# Exploring a minibinder for a Verrucomicrobiaceae zinc-finger protein

The target is a transcription factor zinc-finger domain-containing protein from Verrucomicrobiaceae.

Target sequence: MKVHNNYCPVCGYDKLAEPPRNRTGGASMEICACCGFQFGVTDDDKGISYDDFRQQWITDGMPWTSTAKKAPKGWNPQTQLGSLALRATLSRVKGRPPRMMLGTPQIA

Starting binder sequence: MSLQEKVIEGKKIVKKKNPSAFIILVYFFPNENLSEKRAKALLKVMKNFIPKEMEEFAKKHGLEDYL

Predicted complex (target, then binder):
Amino acid sequence: MKVHNNYCPVCGYDKLAEPPRNRTGGASMEICACCGFQFGVTDDDKGISYDDFRQQWITDGMPWTSTAKKAPKGWNPQTQLGSLALRATLSRVKGRPPRMMLGTPQIA
Amino acid sequence: MSLQEKVIEGKKIVKKKNPSAFIILVYFFPNENLSEKRAKALLKVMKNFIPKEMEEFAKKHGLEDYL
């Protein structure tokens, strides 16, 4: 599903310069300023999944990682992650989310 | 009480004290396939959200080494 491709799928940062992958699956090689995941390197070369990297980033206290680019004014990593989870839930119309955020009946 | 059950109880405390963090835990840290390493990481994540409550929880359940 195509909604907004400049989101980091790891941490939810929404101002990537490029989508993580182009239409043919080629990696951007961008380093997310927030969590530090590098698309094409951390995943393809090092074999670390988005989920595993996210768990480590959250365990580390959800730091803003880049020294070259400052966090946006008002940046809140908990809110950012919550938005990522909500977007993922909405894009999985037939999925069974852990909570019924939209009040929609579940299939089973 | 198993480690998985203790993690589930910890999530309930997060739900009460920090509901928005609970959403993150439920979605990104599901209860399935919970290894000891993953449970340890999850307890640290919960401590980052509600440190006092998780320190007390850890003392009650013998989990200090995981924090």
């Amino acid at each position: 599903m195509k909604v907004h491709n400049n989101y980091c799928p790891v941490c939810g940062y929404d101002k990537l310069a490029e989508p993580p992958r182009n239409r043919t699956g080629g990696a951007s090689m961008e380093i997310c300023a927030c969590c530090g995941f590098q698309f094409g390197v951390t995943d393809d070369d090092k074999g670390i999944s988005y989920d595993d990297f996210r768990q480590q980033w959250i365990t580390d206290g959800m730091p803003w990682t880049s020294t070259a680019k400052k966090a946006p004014k008002g940046w809140n990593p908990q809110t950012q992650l919550g938005s990522l989870a909500l977007r993922a839930t909405l894009s999985r119309v037939k999925g069974r989310p852990p909570r019924m955020m939209l009040g929609t009946p579940q299939i089973a | 009480m198993s480690l998985q059950e203790k993690v589930i109880e910890g999530k309930k405390i997060v739900k009460k004290k920090n509901p928005s963090a609970f959403i993150i835990l439920v979605y990104f840290f599901p209860n399935e396939n919970l290894s000891e390493k993953r449970a340890k990481a999850l307890l640290k994540v919960m401590k980052n959200f509600i440190p006092k409550e998780m320190e007390e929880f850890a003392k009650k359940h013998g989990l200090e080494d995981y924090l």

Every structure and outcome here reflects a computer's prediction, and none has been measured in a laboratory.

## Variant 1

Do the binder substitutions S20K, F28I and R38E improve predicted binding? No, it stays about the same, so the starting design remains the reference, the best design so far.

The binder's second helix gains a positive charge at 20 and loses an aromatic ring at 28, while position 38 in its third helix turns from positive to negative. Neither design has a reliable placement on the target, so there are no contacts to compare.

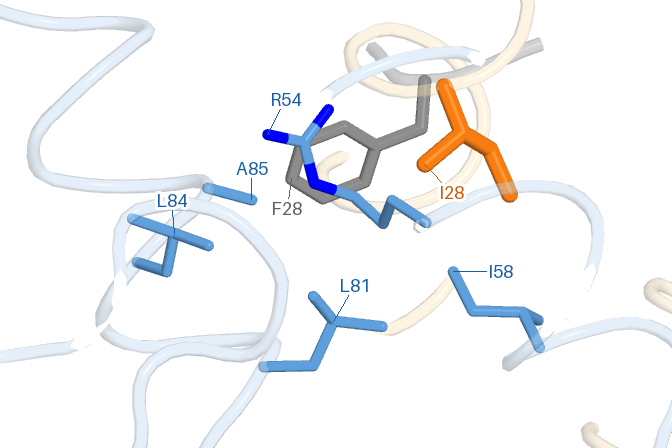
Binder substitution F28I near target R54, I58, L81, L84 and A85, with the old side chain in gray, the new one in orange and target residues in blue. In every panel, a dashed line is a polar contact in that particular model; the text counts only contacts that most of the models share.

## Variant 2

Are K15Q, A41L and F49H expected to increase the binder's affinity? No, a decrease is expected, and the reference stays.

K15Q removes a charge from the binder's first helix. In the third, A41L adds hydrophobic bulk and F49H brings a smaller, more polar ring. The binding arrangement is still uncertain, so contacts cannot explain the decline.

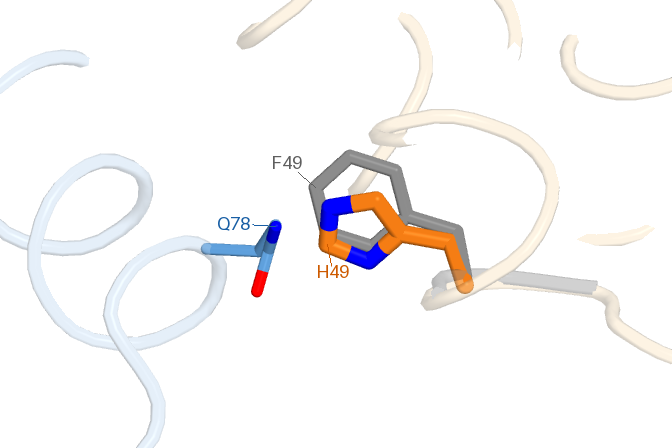
F49H near target Q78, with the old binder laid onto the new pose.

## Variant 3

Should you expect N18Y, Y27F and F49K to leave binding intact or change it? Expect a change for the worse.

The binder gains a ring at loop position 18, loses a hydroxyl at 27 in the second helix, and exchanges the ring at 49 for a flexible, charged chain. With no dependable model of the complex, the cause remains open. The reference is kept.

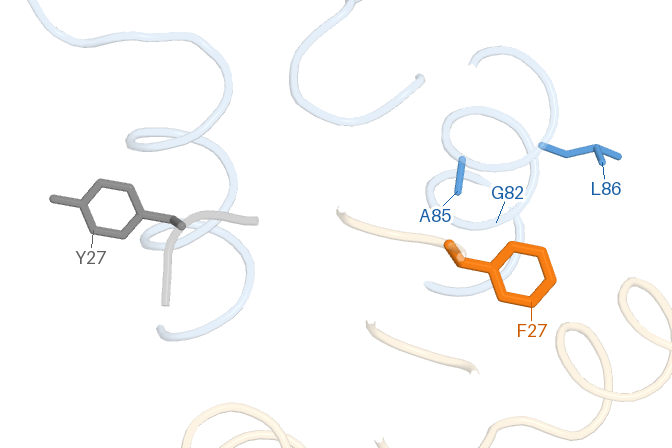
Y27F near target G82, A85 and L86, with the old binder laid onto the new pose.

## Variant 4

Do F29Y and V45G make the binder hold the target better? No, it is predicted to bind worse, and both are dropped.

F29Y adds a hydroxyl in the loop after the binder's second helix, and V45G removes a side chain from the third. Glycine tends to loosen helices, which might contribute, but the placement is too uncertain to offer supporting contacts.

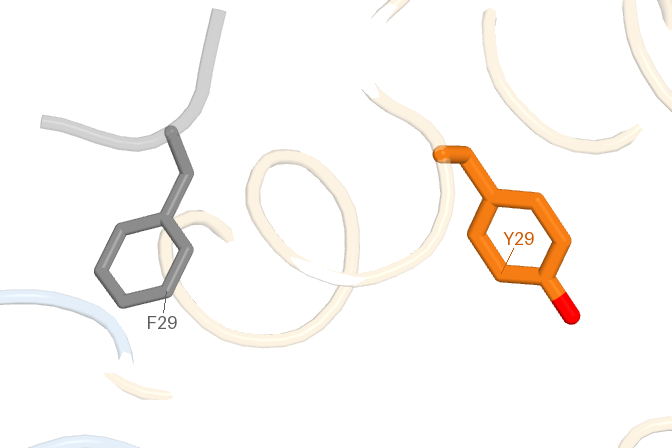
F29Y, with the old binder laid onto the new pose and no target residue close enough to draw.

## Variant 5

Is higher affinity expected from I24V with F49L? No, the prediction is lower affinity, so the reference stands.

Both substitutions keep hydrophobic character while reducing size, in the binder's second and third helices respectively. Smaller side chains offer less surface to bury, though neither design settles clearly enough on the target to show whether that matters.

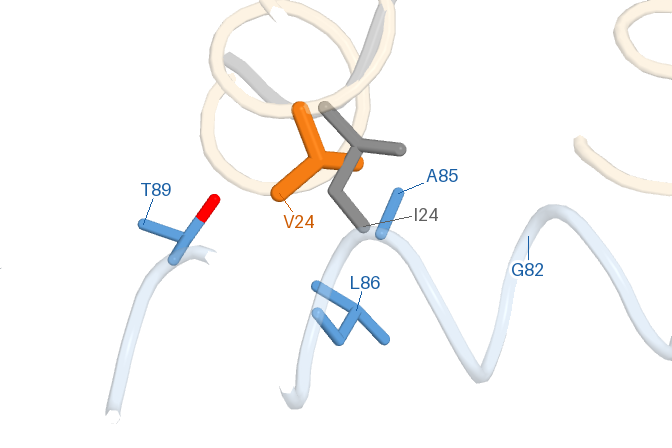
I24V near target G82, A85, L86 and T89, with the old binder laid onto the new pose.

## Variant 6

Would you expect I23V and F49Y to preserve binding or alter it? They alter it, and the predicted change is for the worse.

These are chemically modest steps: binder position 23, in the second helix, loses one carbon, and the ring at 49 gains a hydroxyl. No trustworthy contacts emerge to account for the result, and neither substitution is kept.

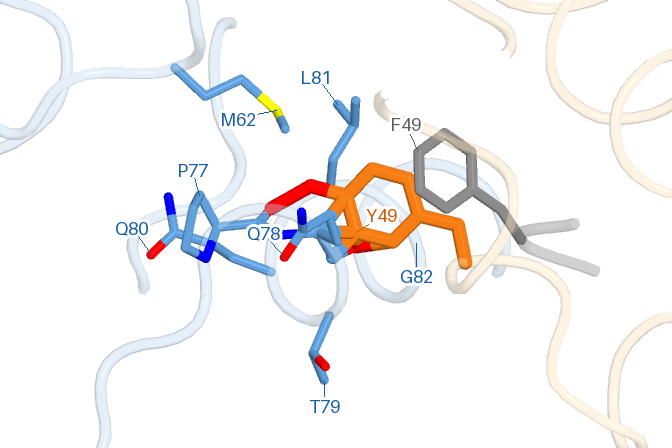
F49Y near target M62 and P77 through G82, with the old binder laid onto the new pose.

## Variant 7

Does the binder attach better with S20H and I24N? No, modelled binding weakens, and the reference is unchanged.

These positions lie about a turn apart on the binder's second helix. Histidine adds a polar ring, while asparagine replaces a hydrocarbon side chain with an amide. Losing hydrophobic surface could be costly, but that is only a guess while the docking remains unresolved.

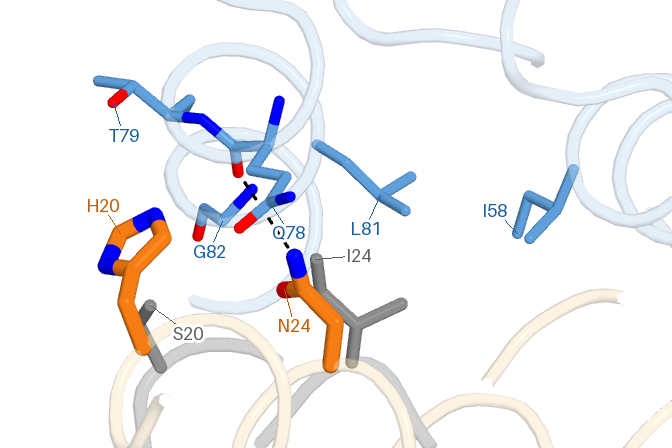
I24N and S20H near target I58, Q78, T79, L81 and G82.

## Variant 8

Are A21V, I23P and F49W expected to raise affinity? No, it is expected to fall, and all three are set aside.

The binder's second helix receives a branched valine and a proline, which cannot donate a backbone hydrogen bond. Position 49 gets a larger ring system. A disturbed helix is plausible, although there is no well-defined interface against which to check the idea.

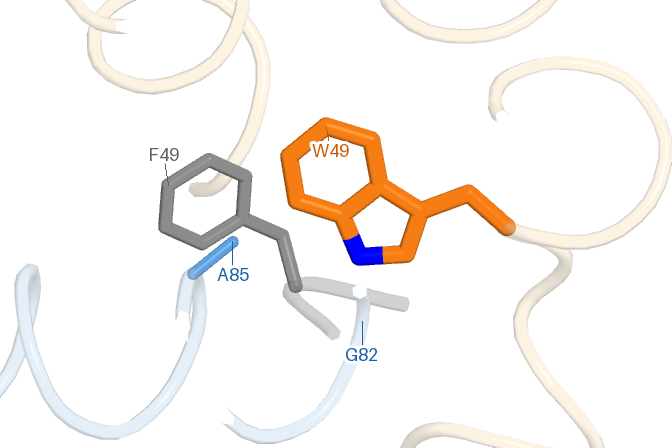
F49W near target G82 and A85, with the old binder laid onto the new pose.

## Variant 9

Should binding stay as it is with A21R, A41G and K44E, or change? It is predicted to change for the worse, leaving the reference in place.

A21R puts a long, positive side chain on the binder's second helix. The third helix gains a flexible glycine and a charge reversal. The binder's position on the target is again in doubt, so contacts do not tell these effects apart.

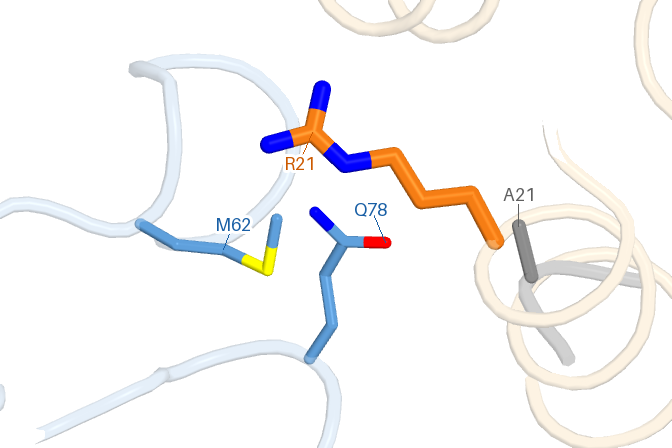
A21R near target M62 and Q78.

## Variant 10

Do R38K and F49Y strengthen binding? No, the computed binding is weaker, and the starting design is still the reference.

Both sit in the binder's third helix, and they preserve a positive charge and an aromatic ring respectively. No reliable contacts explain the loss. Every variant replacing F49 so far has fared worse, but each has carried other substitutions too.

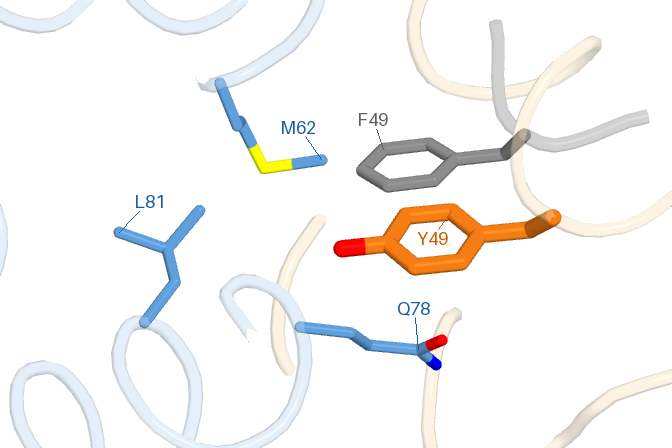
F49Y near target M62, Q78 and L81.

## Variant 11

Are K11M and S20L expected to increase affinity for the target? Yes, a large increase is expected, and this variant becomes the reference.

The binder now takes up a well-defined position. Its L20, in the second helix, rests against target Q78, while its M11, in the first helix, makes no lasting contact with the target.

Leucine can cover the hydrocarbon portion of a glutamine in a way that small, polar serine cannot. That reading fits the lack of improvement in variants with lysine or histidine at 20. Still, M11 could help through the binder's own fold, so the gain belongs to the pair.

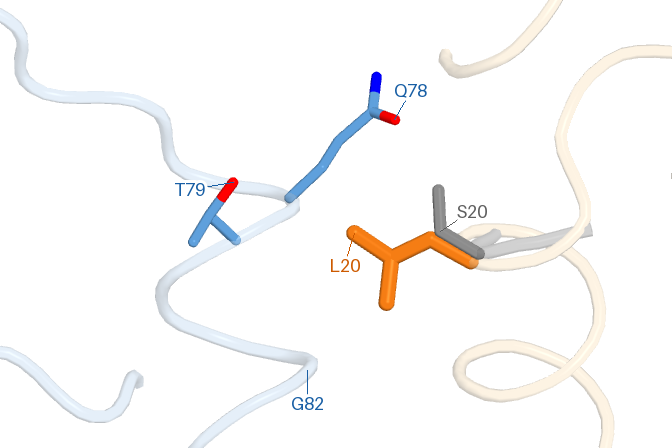
S20L near target Q78, T79 and G82.

## Variant 12

Should you expect binding to hold steady or change with F29W and F49L? Expect it to become much worse, so neither is carried forward.

In the reference, binder F29 lies against target Q55 and I58, and binder F49 nestles against target I58, M62 and Q78. The two rings thus share the hydrophobic I58. After the substitutions, the binder no longer has a dependable placement. Tryptophan may be too bulky, leucine may cover too little, or both.

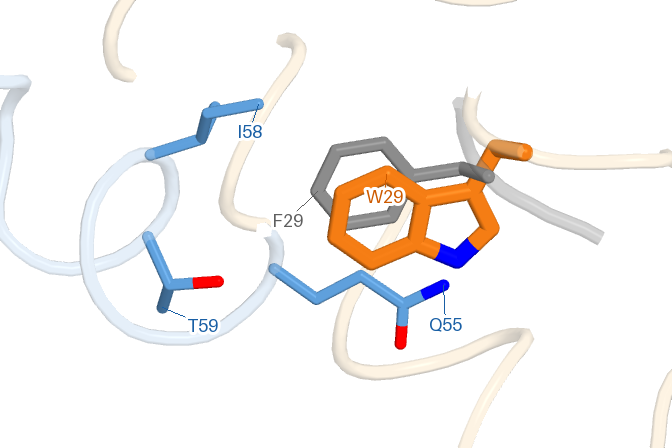
F29W near target Q55, I58 and T59.

## Variant 13

Do A41K and V45A make the binder grip the target better? Yes, predicted binding improves greatly, making this the new reference.

Both are in the binder's third helix. A41 had no consistent target contact, whereas the longer K41 forms a hydrogen bond with target Q56. V45 sat against target T59, and the smaller A45 only grazes I58 and T59. The binder also shifts, and its K44 comes to rest on T59.

One interpretation is that reduced bulk lets the helix settle differently while lysine reaches a polar partner. The two contributions cannot be separated here.

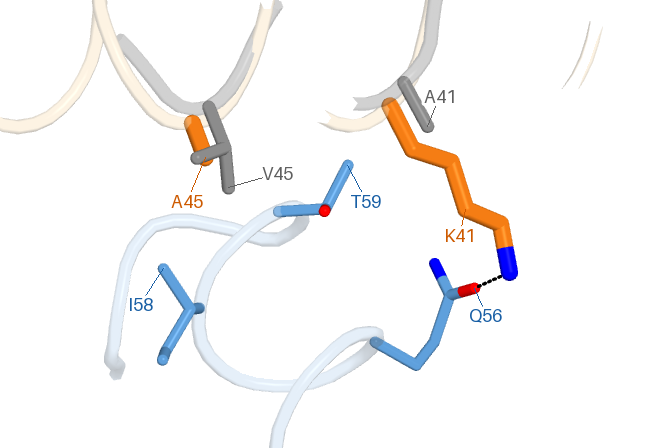
V45A and A41K near target Q56, I58 and T59, with the old binder laid onto the new pose.

## Variant 14

Is an increase in affinity expected from F28S, K44P and F49I? No, a steep decrease is expected, and the reference is retained.

Binder F28 normally presses against target R54, L84 and A85, and makes a backbone hydrogen bond with Q55. Binder K44 leans on target T59, and F49 covers I58, M62 and Q78.

The variant removes both rings and puts a proline into the third helix, and a clear binding arrangement disappears. Lost hydrophobic contact and a distorted helix are both reasonable explanations.

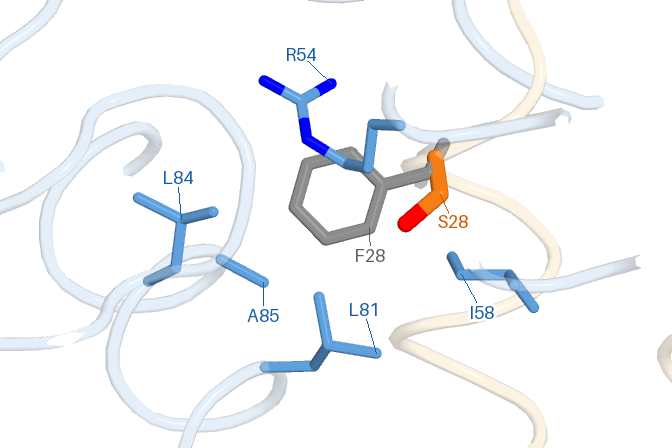
F28S near target R54, I58, L81, L84 and A85, with the variant laid onto the earlier design's pose.

## Variant 15

Are F29H and K44R likely to leave binding intact or change it? The prediction is a large change for the worse, so the reference stays.

Binder H29 keeps the contact that phenylalanine made with target Q55 but loses the one with I58. Binder R44 merely brushes target T59, where lysine fitted more closely. A smaller, polar ring is probably a poorer partner for isoleucine, although the looser contact at 44 may share responsibility.

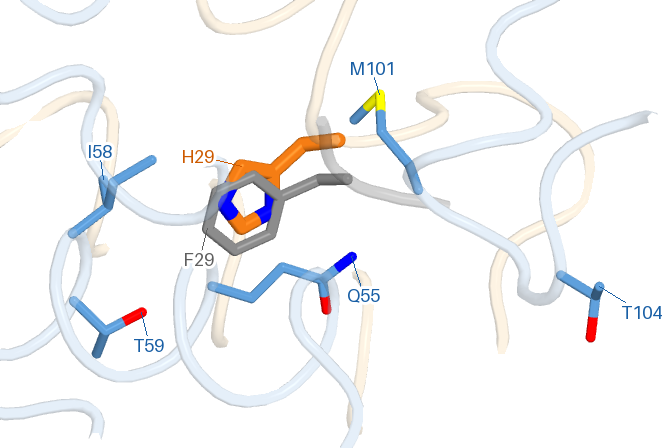
F29H near target Q55, I58, T59, M101 and T104.

## Variant 16

Does binding benefit from F28K and K41M? No, it is predicted to be far weaker, and both substitutions are discarded.

Binder K28 still lies along target R54, L84 and A85, and its backbone hydrogen bond is with R54 instead of Q55. However, it brings a positive charge close to the positive R54. Binder M41 touches target Q55 and Q56 but lacks lysine's hydrogen bond to Q56.

Charge repulsion and the lost polar bond plausibly both hurt. A new salt bridge between binder R38 and target D52 is not enough to compensate.

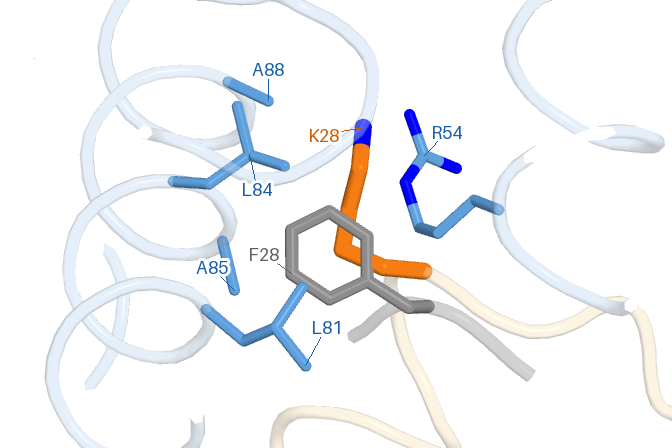
F28K near target R54, L81, L84, A85 and A88.

## Variant 17

Are Q4P, Y27R and K41R expected to raise the binder's affinity? Yes, an increase is expected, and the variant takes over as the reference.

Binder position 4, early in the first helix, has no persistent target contact before or after. Binder R27 keeps tyrosine's contacts with target A85 and A88, loses P98, and sits near the similarly charged R92. Binder R41 lies against target Q55 and hydrogen-bonds to it, replacing lysine's bond to Q56.

Elsewhere, binder F29 gains contact with target T59, while binder R38 loses its hydrogen bond to Q55. The closer fit of positions 29 and 41 may outweigh the drawbacks, but no substitution is tested alone.

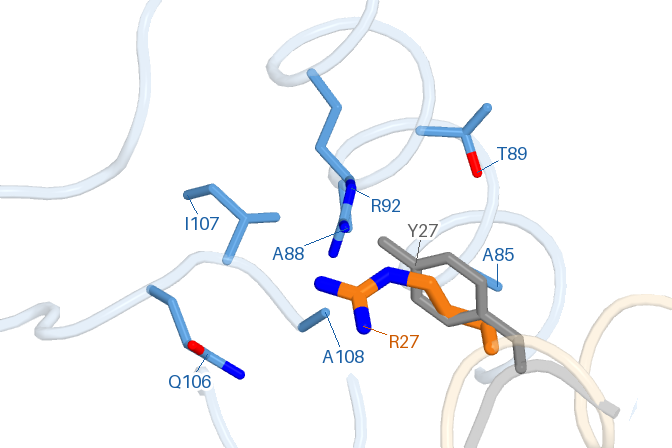
Y27R near target A85, A88, T89, R92, Q106, I107 and A108.

## Variant 18

Should you expect I23Y and P30T to maintain binding or change it? Expect a change for the worse, which leaves the reference as it is.

Binder I23 only skims target A85 and L86, while Y23 sits more firmly against A85. In the binder's loop, P30 lightly touches target Q55, and T30 instead has glancing contacts with M100 and Q106. These changes do not clearly explain the decline. Losing proline's rigidity beside F29 is one possibility.

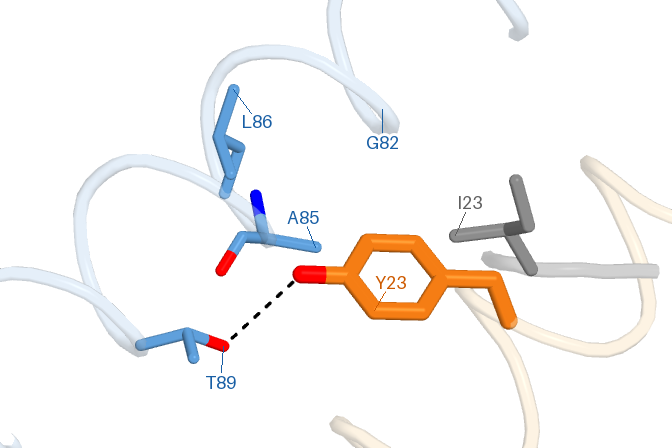
I23Y near target G82, A85, L86 and T89.

## What the target asks of a binder

The best design overall is variant 17, which differs from the start by Q4P, K11M, S20L, Y27R, A41R and V45A. Its interface is modelled with confidence, and its predicted binding is far better than that of the starting design.

Final binder sequence: MSLPEKVIEGMKIVKKKNPLAFIILVRFFPNENLSEKRAKRLLKAMKNFIPKEMEEFAKKHGLEDYL

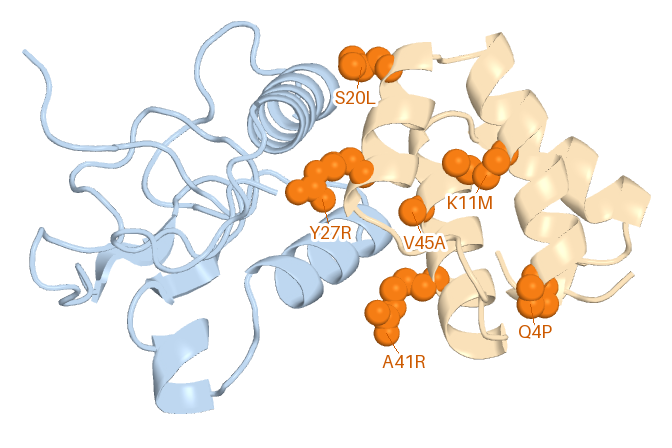
The whole final complex, with the target in pale blue, the binder in pale orange and side chains that differ from the start as orange spheres.

The predictions favor phenylalanines at binder positions 28, 29 and 49. F28 meets target R54, L84 and A85, F29 meets Q55, I58 and T59, and F49 meets I58, M62 and Q78. Once the binder has a defined placement, every variant replacing any of them fares far worse, though always with more than one substitution. Hydrophobic side chains at binder positions 20 and 24 extend this surface, with L20 against target Q78 and I24 against Q78, L81 and G82.

Around that core, the modelled interface uses polar side chains. Binder N18 hydrogen-bonds to target Q78, and binder N48 bonds to the backbone of target I58 and T59 while resting on G61. The favored designs combine a long hydrogen-bond donor at binder position 41, reaching target Q55 or Q56, with a small alanine at 45 and a lysine at 44 lying along target T59.

The predictions argue against resizing the core rings or making them polar, against a positive charge at binder position 28 beside target R54, and, more tentatively, against proline or glycine within the contacting helices. Like charges are not always prohibitive, since the best design tolerates binder R27 near target R92. Above all, the predictions favor a close-fitting hydrophobic surface over target I58, M62, L81, L84 and A85, bordered by hydrogen bonds to the neighboring glutamines.